User: The target is a CYTH domain-containing protein.

Target sequence: MGIEIERKYLIASAGWRDLVTATQLLRQGYLTAGSGVTVRVRTVDDRLGYITIKSGGSALARAEFEYEVPIADARQMLGYVRGAQIEKLRHLLDLPDGDWVVDEFQGRHAGLLIAEVELESPTRKLDLPDWLGDEVTGDPQYYNSSLAMLVGGEI

Starting nanobody, numbered sequentially along the chain: QVQLQESGGGLVQAGGSLRLSCAASGSVSSILTMGWYRQAPGKLRELVAAITRGGMTVYADSVKGRFTISRDNAKNTVYLQMNSLKAEDTAVYYCNARAFEDYKLHRYWGQGTQVTVSS

Co-folded model of the target and the binder:
């Protein structure tokens, strides 16, 4: 809640798999589409539900407001999303220099892996793991909201 | 919930040594990474060193070769051995733990311990 500071990377190799300590199933979708402020519904392991409002902000830092909602409401709201639902496994990694996850997309985007790290400062230096690929922070192609809209009606 | 209790801070002359300790209690099985941050007056809190459950470490460039982080997983305790202390090491040192509980990643902080290095 407040300002989210994060960086995103593609994955070049499988070294991250040995670092996984927990995995969550995320299902999510967007009640609003396009540029500007987004409203996202998300369930975690079909047990917790969230509504998240994010600003259009900068590539690195965005205002974020997240509220837990009843899981039954979240499930129902997932039926109202624009575009497609996103399903992904979020793997939490045990690395010393940030809150790292690897998102392993399922369904229509199967094969896509994105690493994310949440940081306390936009200027924080990181020792980047050798399994990372290119940094894609701020690239709209890899926003979850964009991925949800790209698959609308295909296949 | 995780509680962190720090010890070992104090006043020391430049060139001297201190050892900080931080013991975790509560839901300790959920703890992943433990570490130390520091904050000098008027500055942002910065990472000093961190260590994972598996023993991987990271150090700030300003402390490499002088500070050593270690961890006793059986005691849920992290240590920071600080050697060759300099005046610029003067700060409040905070223990930090990253834990996964209730389907969320949480960060826990100690209350801080003052380290003062005199010339």
């Amino acid at each position: 809640m407040g300002i989210e500071i994060e960086r995103k990377y593609l994955i070049a190799s499988a070294g991250w798999r040995d670092l996984v300590t927990a995995t969550q199933l995320l299902r999510q979708g967007y009640l609003t589409a396009g540029s500007g402020v987004t409203v996202r519904v998300r369930t975690v392991d079909d047990r917790l539900g969230y509504i998240t409002i994010k600003s259009g902000g900068s590539a690195l830092a965005r205002a974020e407001f997240e509220y837990e909602v009843p899981i039954a409401d979240a499930r129902q709201m997932l039926g109202y999303v624009r575009g497609a639902q996103i399903e992904k496994l979020r793997h939490l990694l045990d690395l010393p220099d940030g809150d790292w996850v690897v998102d392993e997309f399922q369904g229509r985007h199967a094969g896509l892996l994105i690493a994310e790290v949440e940081l306390e400062s936009p200027t924080r230096k990181l020792d980047l793991p050798d399994w990372l690929g290119d940094e894609v922070t701020g690239d709209p192609q890899y926003y979850n909201s964009s991925l949800a809209m790209l698959v609308g009606g295909e296949i | 919930q995780v509680q962190l209790q720090e010890s070992g801070g104090g006043l020391v002359q430049a060139g001297g040594s201190l050892r900080l300790s931080c013991a975790a209690s509560g839901s300790v099985s959920s703890i992943l990474t433990m570490g130390w941050y520091r904050q000098a007056p008027g500055k942002l809190r910065e990472l000093v060193a961190a260590i994972t459950r598996g023993g991987m470490t990271v150090y700030a460039d300003s402390v490499k070769g002088r500070f050593t982080i270690s961890r006793d997983n059986a005691k849920n305790t992290v240590y920071l051995q600080m050697n060759s202390l300099k005046a610029e090491d003067t700060a409040v040192y905070y223990c930090n733990a990253r834990a996964f509980e209730d389907y969320k990643l949480h960060r826990y902080w100690g209350q801080g311990t003052q380290v003062t290095v005199s010339s």

Expert: Every structure and binding outcome here is predicted, not measured.

User: The first round is R98V in CDR3. R98 hydrogen-bonds to the backbone of target L93 and G98 and forms a salt bridge with target D99. What happens?

Expert: The variant ranks far lower than the starting design, which stays the reference. No reliable binding mode emerges. Valine is short and uncharged and cannot supply those polar contacts, so R98 appears to be an anchor.

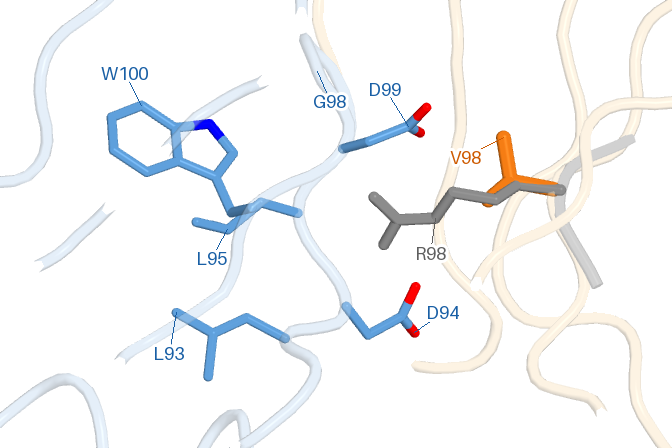
R98V, laid onto the earlier pose near target L93, G98 and D99, with the old side chain gray, the new one orange and target residues blue. In every panel, a dashed line is a polar contact in that particular model; the discussion ignores those that don't recur across predictions.

User: Next is T33L+V58P+F100E+Y103F. On the target, T33 hydrogen-bonds to D94 and L95, V58 rests against P96 and D97, F100 covers A22 and L92, and Y103 meets Q24 and R47.

Expert: The calculation strongly disfavors it, and its placement is uncertain. Charge against a nonpolar patch or proline in a strand could each hurt, but neither is tested alone.

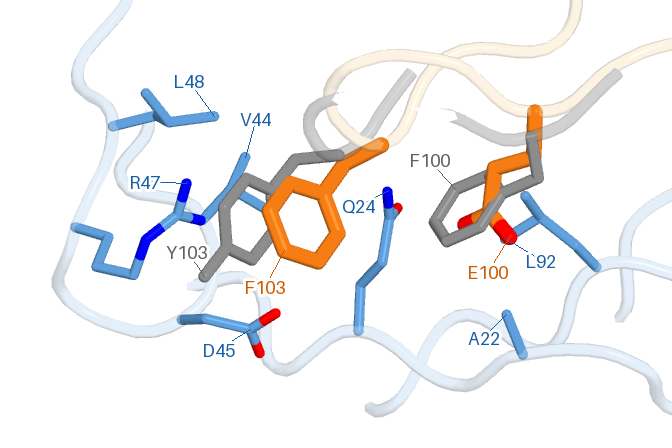
Y103F and F100E near target A22, Q24, R47 and L92.

User: What about R53K+M56R in CDR2? R53's backbone hydrogen-bonds to target D94, and M56 lies against target L19 and L95.

Expert: Predicted affinity increases, making this the reference. R56 contacts target L19 and P96 and forms a salt bridge with D94, which K53 now only grazes. Binder T52 replaces T33 in hydrogen-bonding to that aspartate. The new charge pair may explain the gain, though the mutations are not separated.

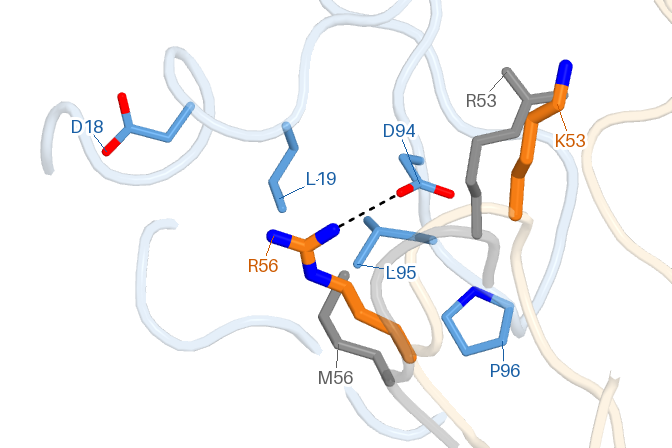
M56R and R53K beside target L19, D94 and P96.

User: And R56S+R107N? R56 has those new contacts, while R107 in CDR3 pairs with target D99.

Expert: This is expected to be a much weaker binder, with no dependable pose. Removing two positive charges opposite aspartates, along with R56's packing, is a plausible cause.

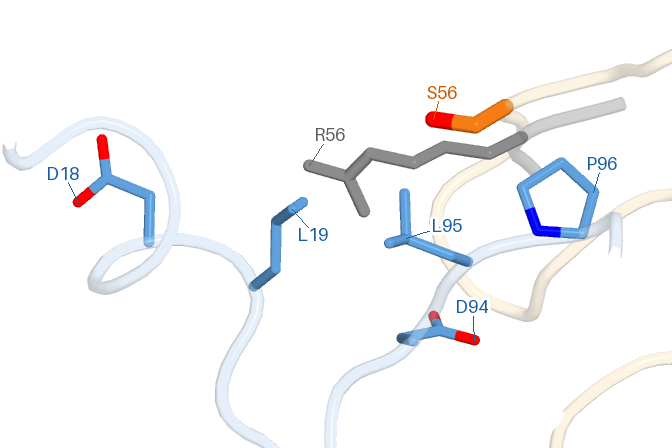
R56S near target L19, D94 and P96.

User: How does L32R+T52R+R56S+Y103N fare? L32 skims target T21, T52 sits against target D94 through P96, R56 pairs with D94, and Y103 contacts target Q24, V44, R47 and L48.

Expert: It ranks far lower and fails to dock convincingly. Arginine may crowd position 52, while serine and asparagine give up packing surface.

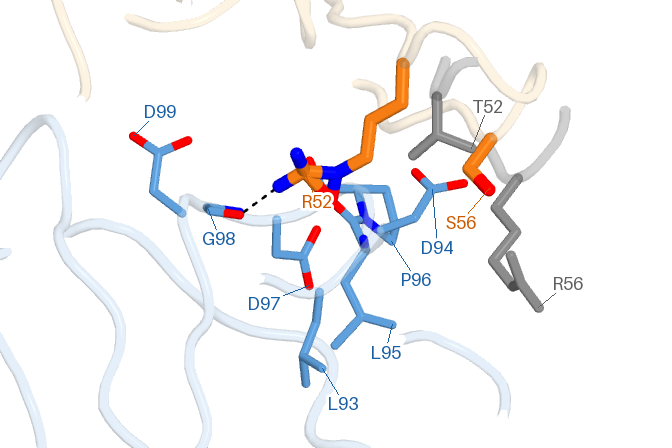
T52R and R56S along target L93 through D99.

User: Consider R98L+K104M. R98 holds target G98 and D99, and K104 touches target Y50 and pairs with E66.

Expert: Predicted affinity decreases sharply, and the pose is unresolved. Neither nonpolar replacement can form a salt bridge, and losing R98 may be enough, as the valine suggests.

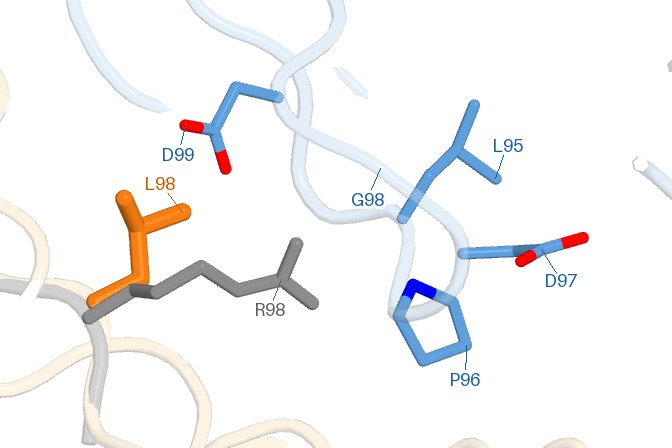
R98L beside target P96, G98 and D99.

User: What does T52A do? T52 hydrogen-bonds to target D94 and nestles against D94, L95 and P96.

Expert: It is far superior by the score and becomes the reference. Alanine keeps the packing without the hydroxyl, and K53's backbone gains a hydrogen bond to target D94. The smaller side chain probably lets CDR2 fit the target loop better, outweighing the lost bond.

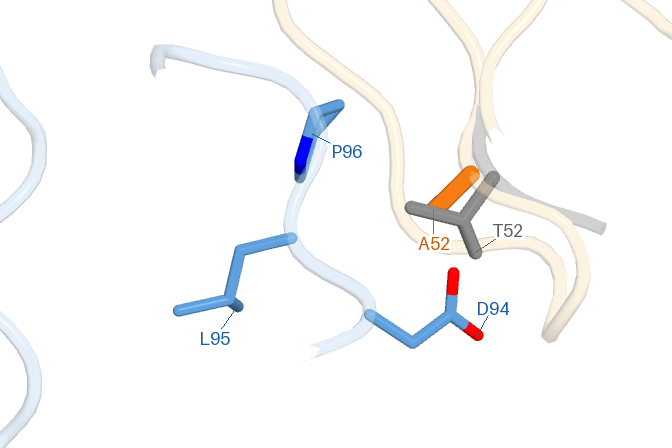
T52A against target D94, L95 and P96.

User: Now L32K+A52S+R98D+R107G. L32 and R107 lightly touch target T21 and D99 respectively, A52 fits the target loop, and R98 grips that loop's backbone and D99.

Expert: The combination is heavily disfavored, with no trustworthy pose. Aspartate at 98 would face target D99 with like charge, a likely problem, although the other mutations may contribute.

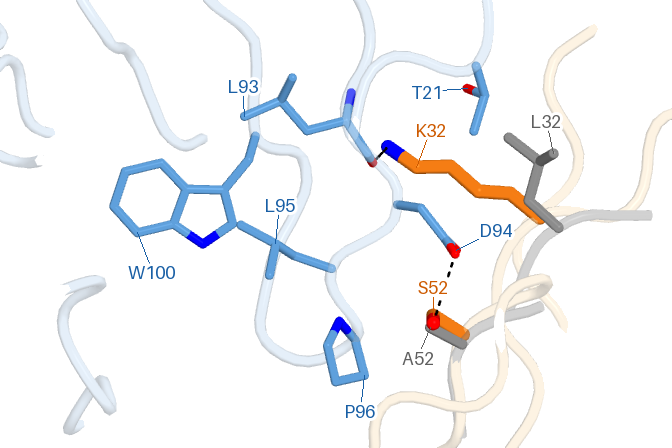
A52S and L32K near target T21, D94 and P96.

User: What of I51A+K53A+V58M+Y103T? On the target, I51 brushes P96, K53's backbone bonds to D94, V58 meets P96 and D97, and Y103 spans Q24, V44, D45, R47 and L48.

Expert: It ranks lower. The CDR2 contacts persist, but T103 loses target D45 and R47 while gaining a hydrogen bond to Y50. Binder Y37 also loses its bond to target E120. The missing aromatic ring may be part of the cost.

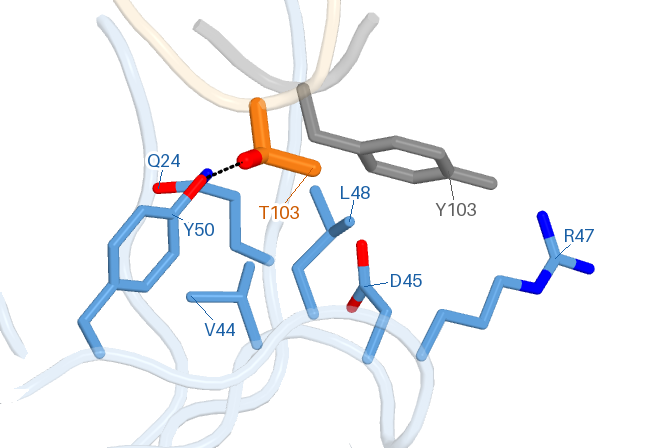
Y103T among target Q24, V44, R47, L48 and Y50.

User: Then T33I+I51V+F100R+Y103L. T33 and I51 sit at the edge of target P96, F100 covers target A22, Q24 and L92, and Y103 has the same contacts as before.

Expert: The result is far inferior by the score. I33 settles against target P96, but R100 loses A22, L103 loses R47, and binder L105 loses L92 and D99. Replacing both aromatics probably loosens CDR3's fit.

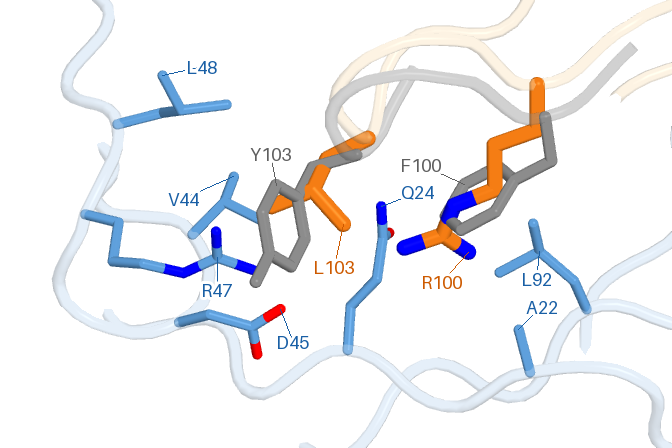
Y103L and F100R near target A22, Q24, R47 and L92.

User: And L32M in CDR1, where leucine just reaches target T21?

Expert: Predicted affinity is essentially unchanged, so the reference stays. Methionine grazes target T21, L92 and L93, apparently too lightly to matter.

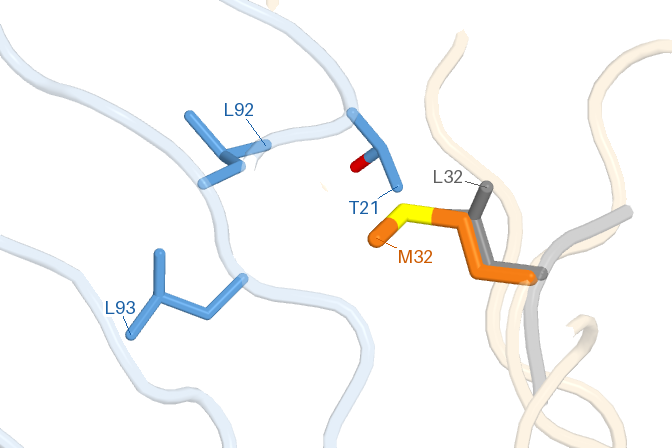
L32M near target T21, L92 and L93.

User: How about R107H? R107 makes only slight contact with target D99.

Expert: It ranks about level and is not kept. Histidine hydrogen-bonds to target D99, while binder Y37 loses its bond to target E120, so the changes may cancel.

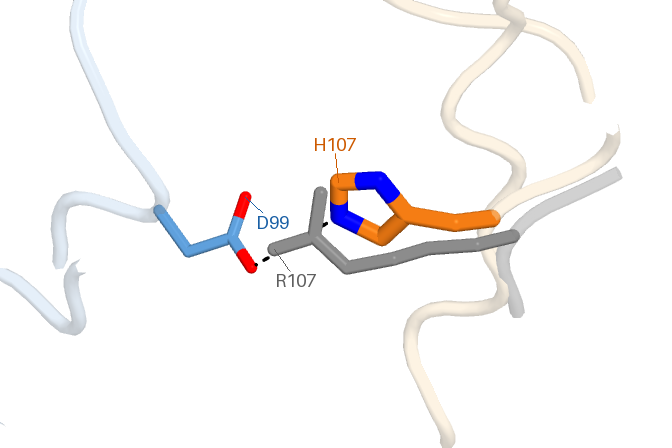
R107H beside target D99.

User: Next, A52T+R56M+R98K+H106D. A52 lines the target loop, R56 leans on target L19 and P96, R98 binds the loop's backbone and D99, and H106 has no lasting contact.

Expert: A much weaker binder is expected. K98 keeps the salt bridge but loses the backbone bonds, suggesting that charge alone cannot replace arginine's branched hydrogen-bonding head. T33 regains bonds to target D94 and L95, while binder G54 loses one to D94. Restoring threonine also reverses a favored mutation, so R98K cannot take all the blame.

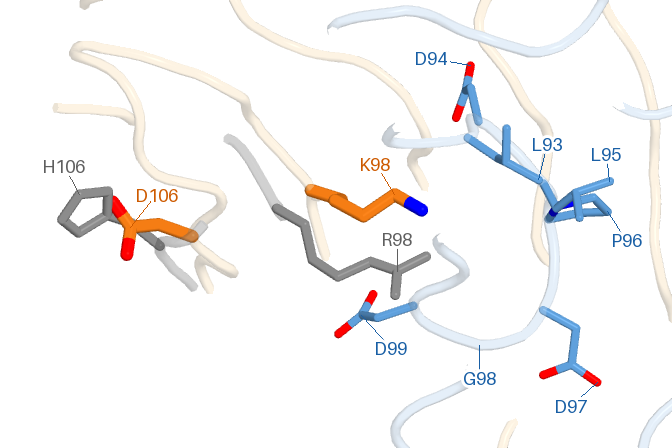
R98K and H106D with target L93 through D99.

User: What about L32G+A52P+Y103W+K104Y? L32 is near target T21, A52 lines the target loop, Y103 contacts target Q24, R47 and nearby residues, and K104 rests on target Y50.

Expert: It ranks far lower and finds no credible pose. Proline might distort CDR2, or the larger rings might crowd CDR3, but the cause is unresolved.

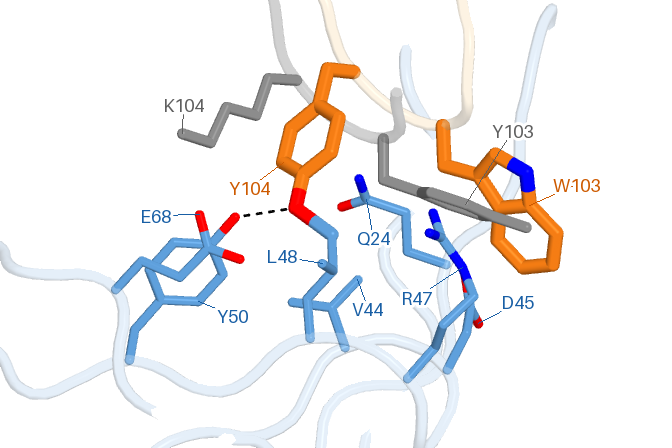
Y103W and K104Y near target Q24, R47 and Y50.

User: And V58T+L105V+H106E+R107H? V58 touches target P96 and D97, L105 touches target L92 and D99, H106 has no stable partner, and R107 skims D99.

Expert: The calculation favors it, and it becomes the reference. T58 keeps both contacts, V105 keeps only target D99, E106 stays free, and H107 hydrogen-bonds to D99. Binder D102 gains a backbone bond to target Q24, a salt bridge with R47 and packing against L48, while binder Y37 leaves target E120. CDR3 seems to resettle, which may explain the gain. R107H was neutral alone, and no single mutation can be credited.

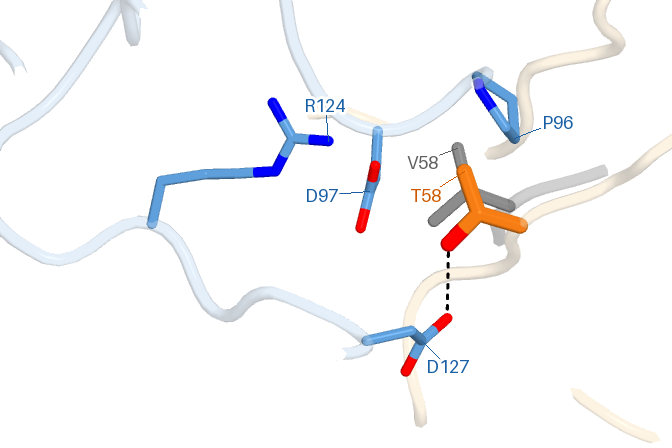
V58T near target P96 and D97.

User: Which design is best overall?

Expert: The one just described, which ranks far higher than the start and carries T52A+R53K+M56R+V58T+L105V+H106E+R107H.

Final sequence: QVQLQESGGGLVQAGGSLRLSCAASGSVSSILTMGWYRQAPGKLRELVAAIAKGGRTTYADSVKGRFTISRDNAKNTVYLQMNSLKAEDTAVYYCNARAFEDYKVEHYWGQGTQVTVSS

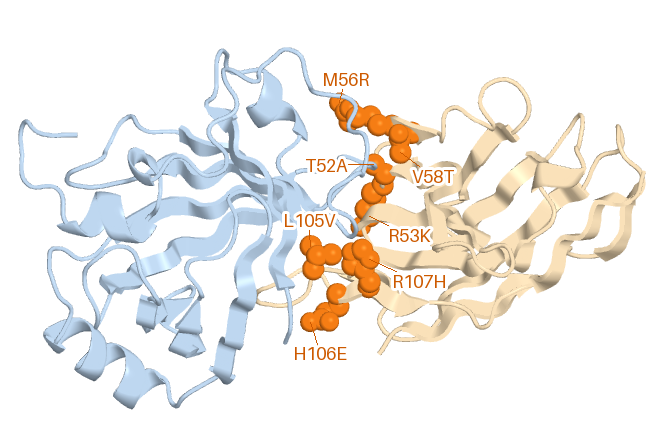
The final complex, with the target pale blue, the binder pale orange and side chains that differ from the start as orange spheres.

User: What does this target want from a binder?

Expert: The predictions favor a close grip on the target's D94 to D99 segment. The clearest preferences are arginine at binder position 98, bonding to the backbone and D99, and a small alanine at 52. The backbone of 53 and 54 bonds to target D94, while R56 lies against target L19 and P96.

With less isolated evidence, they favor aromatics at 100, over target A22 and L92, and at 103, which ends up against target R42, V44, Y50 and E66. Complementary charges complete the modelled interface: binder D102 with target R47, K104 with target E64 and E66, and framework D61 with target K125.

Positions 32 and 107 tolerate methionine and histidine respectively. The predictions argue against replacing R98 or enlarging A52 and, more tentatively, against removing the CDR3 aromatics or the positive charges at 56 and 104.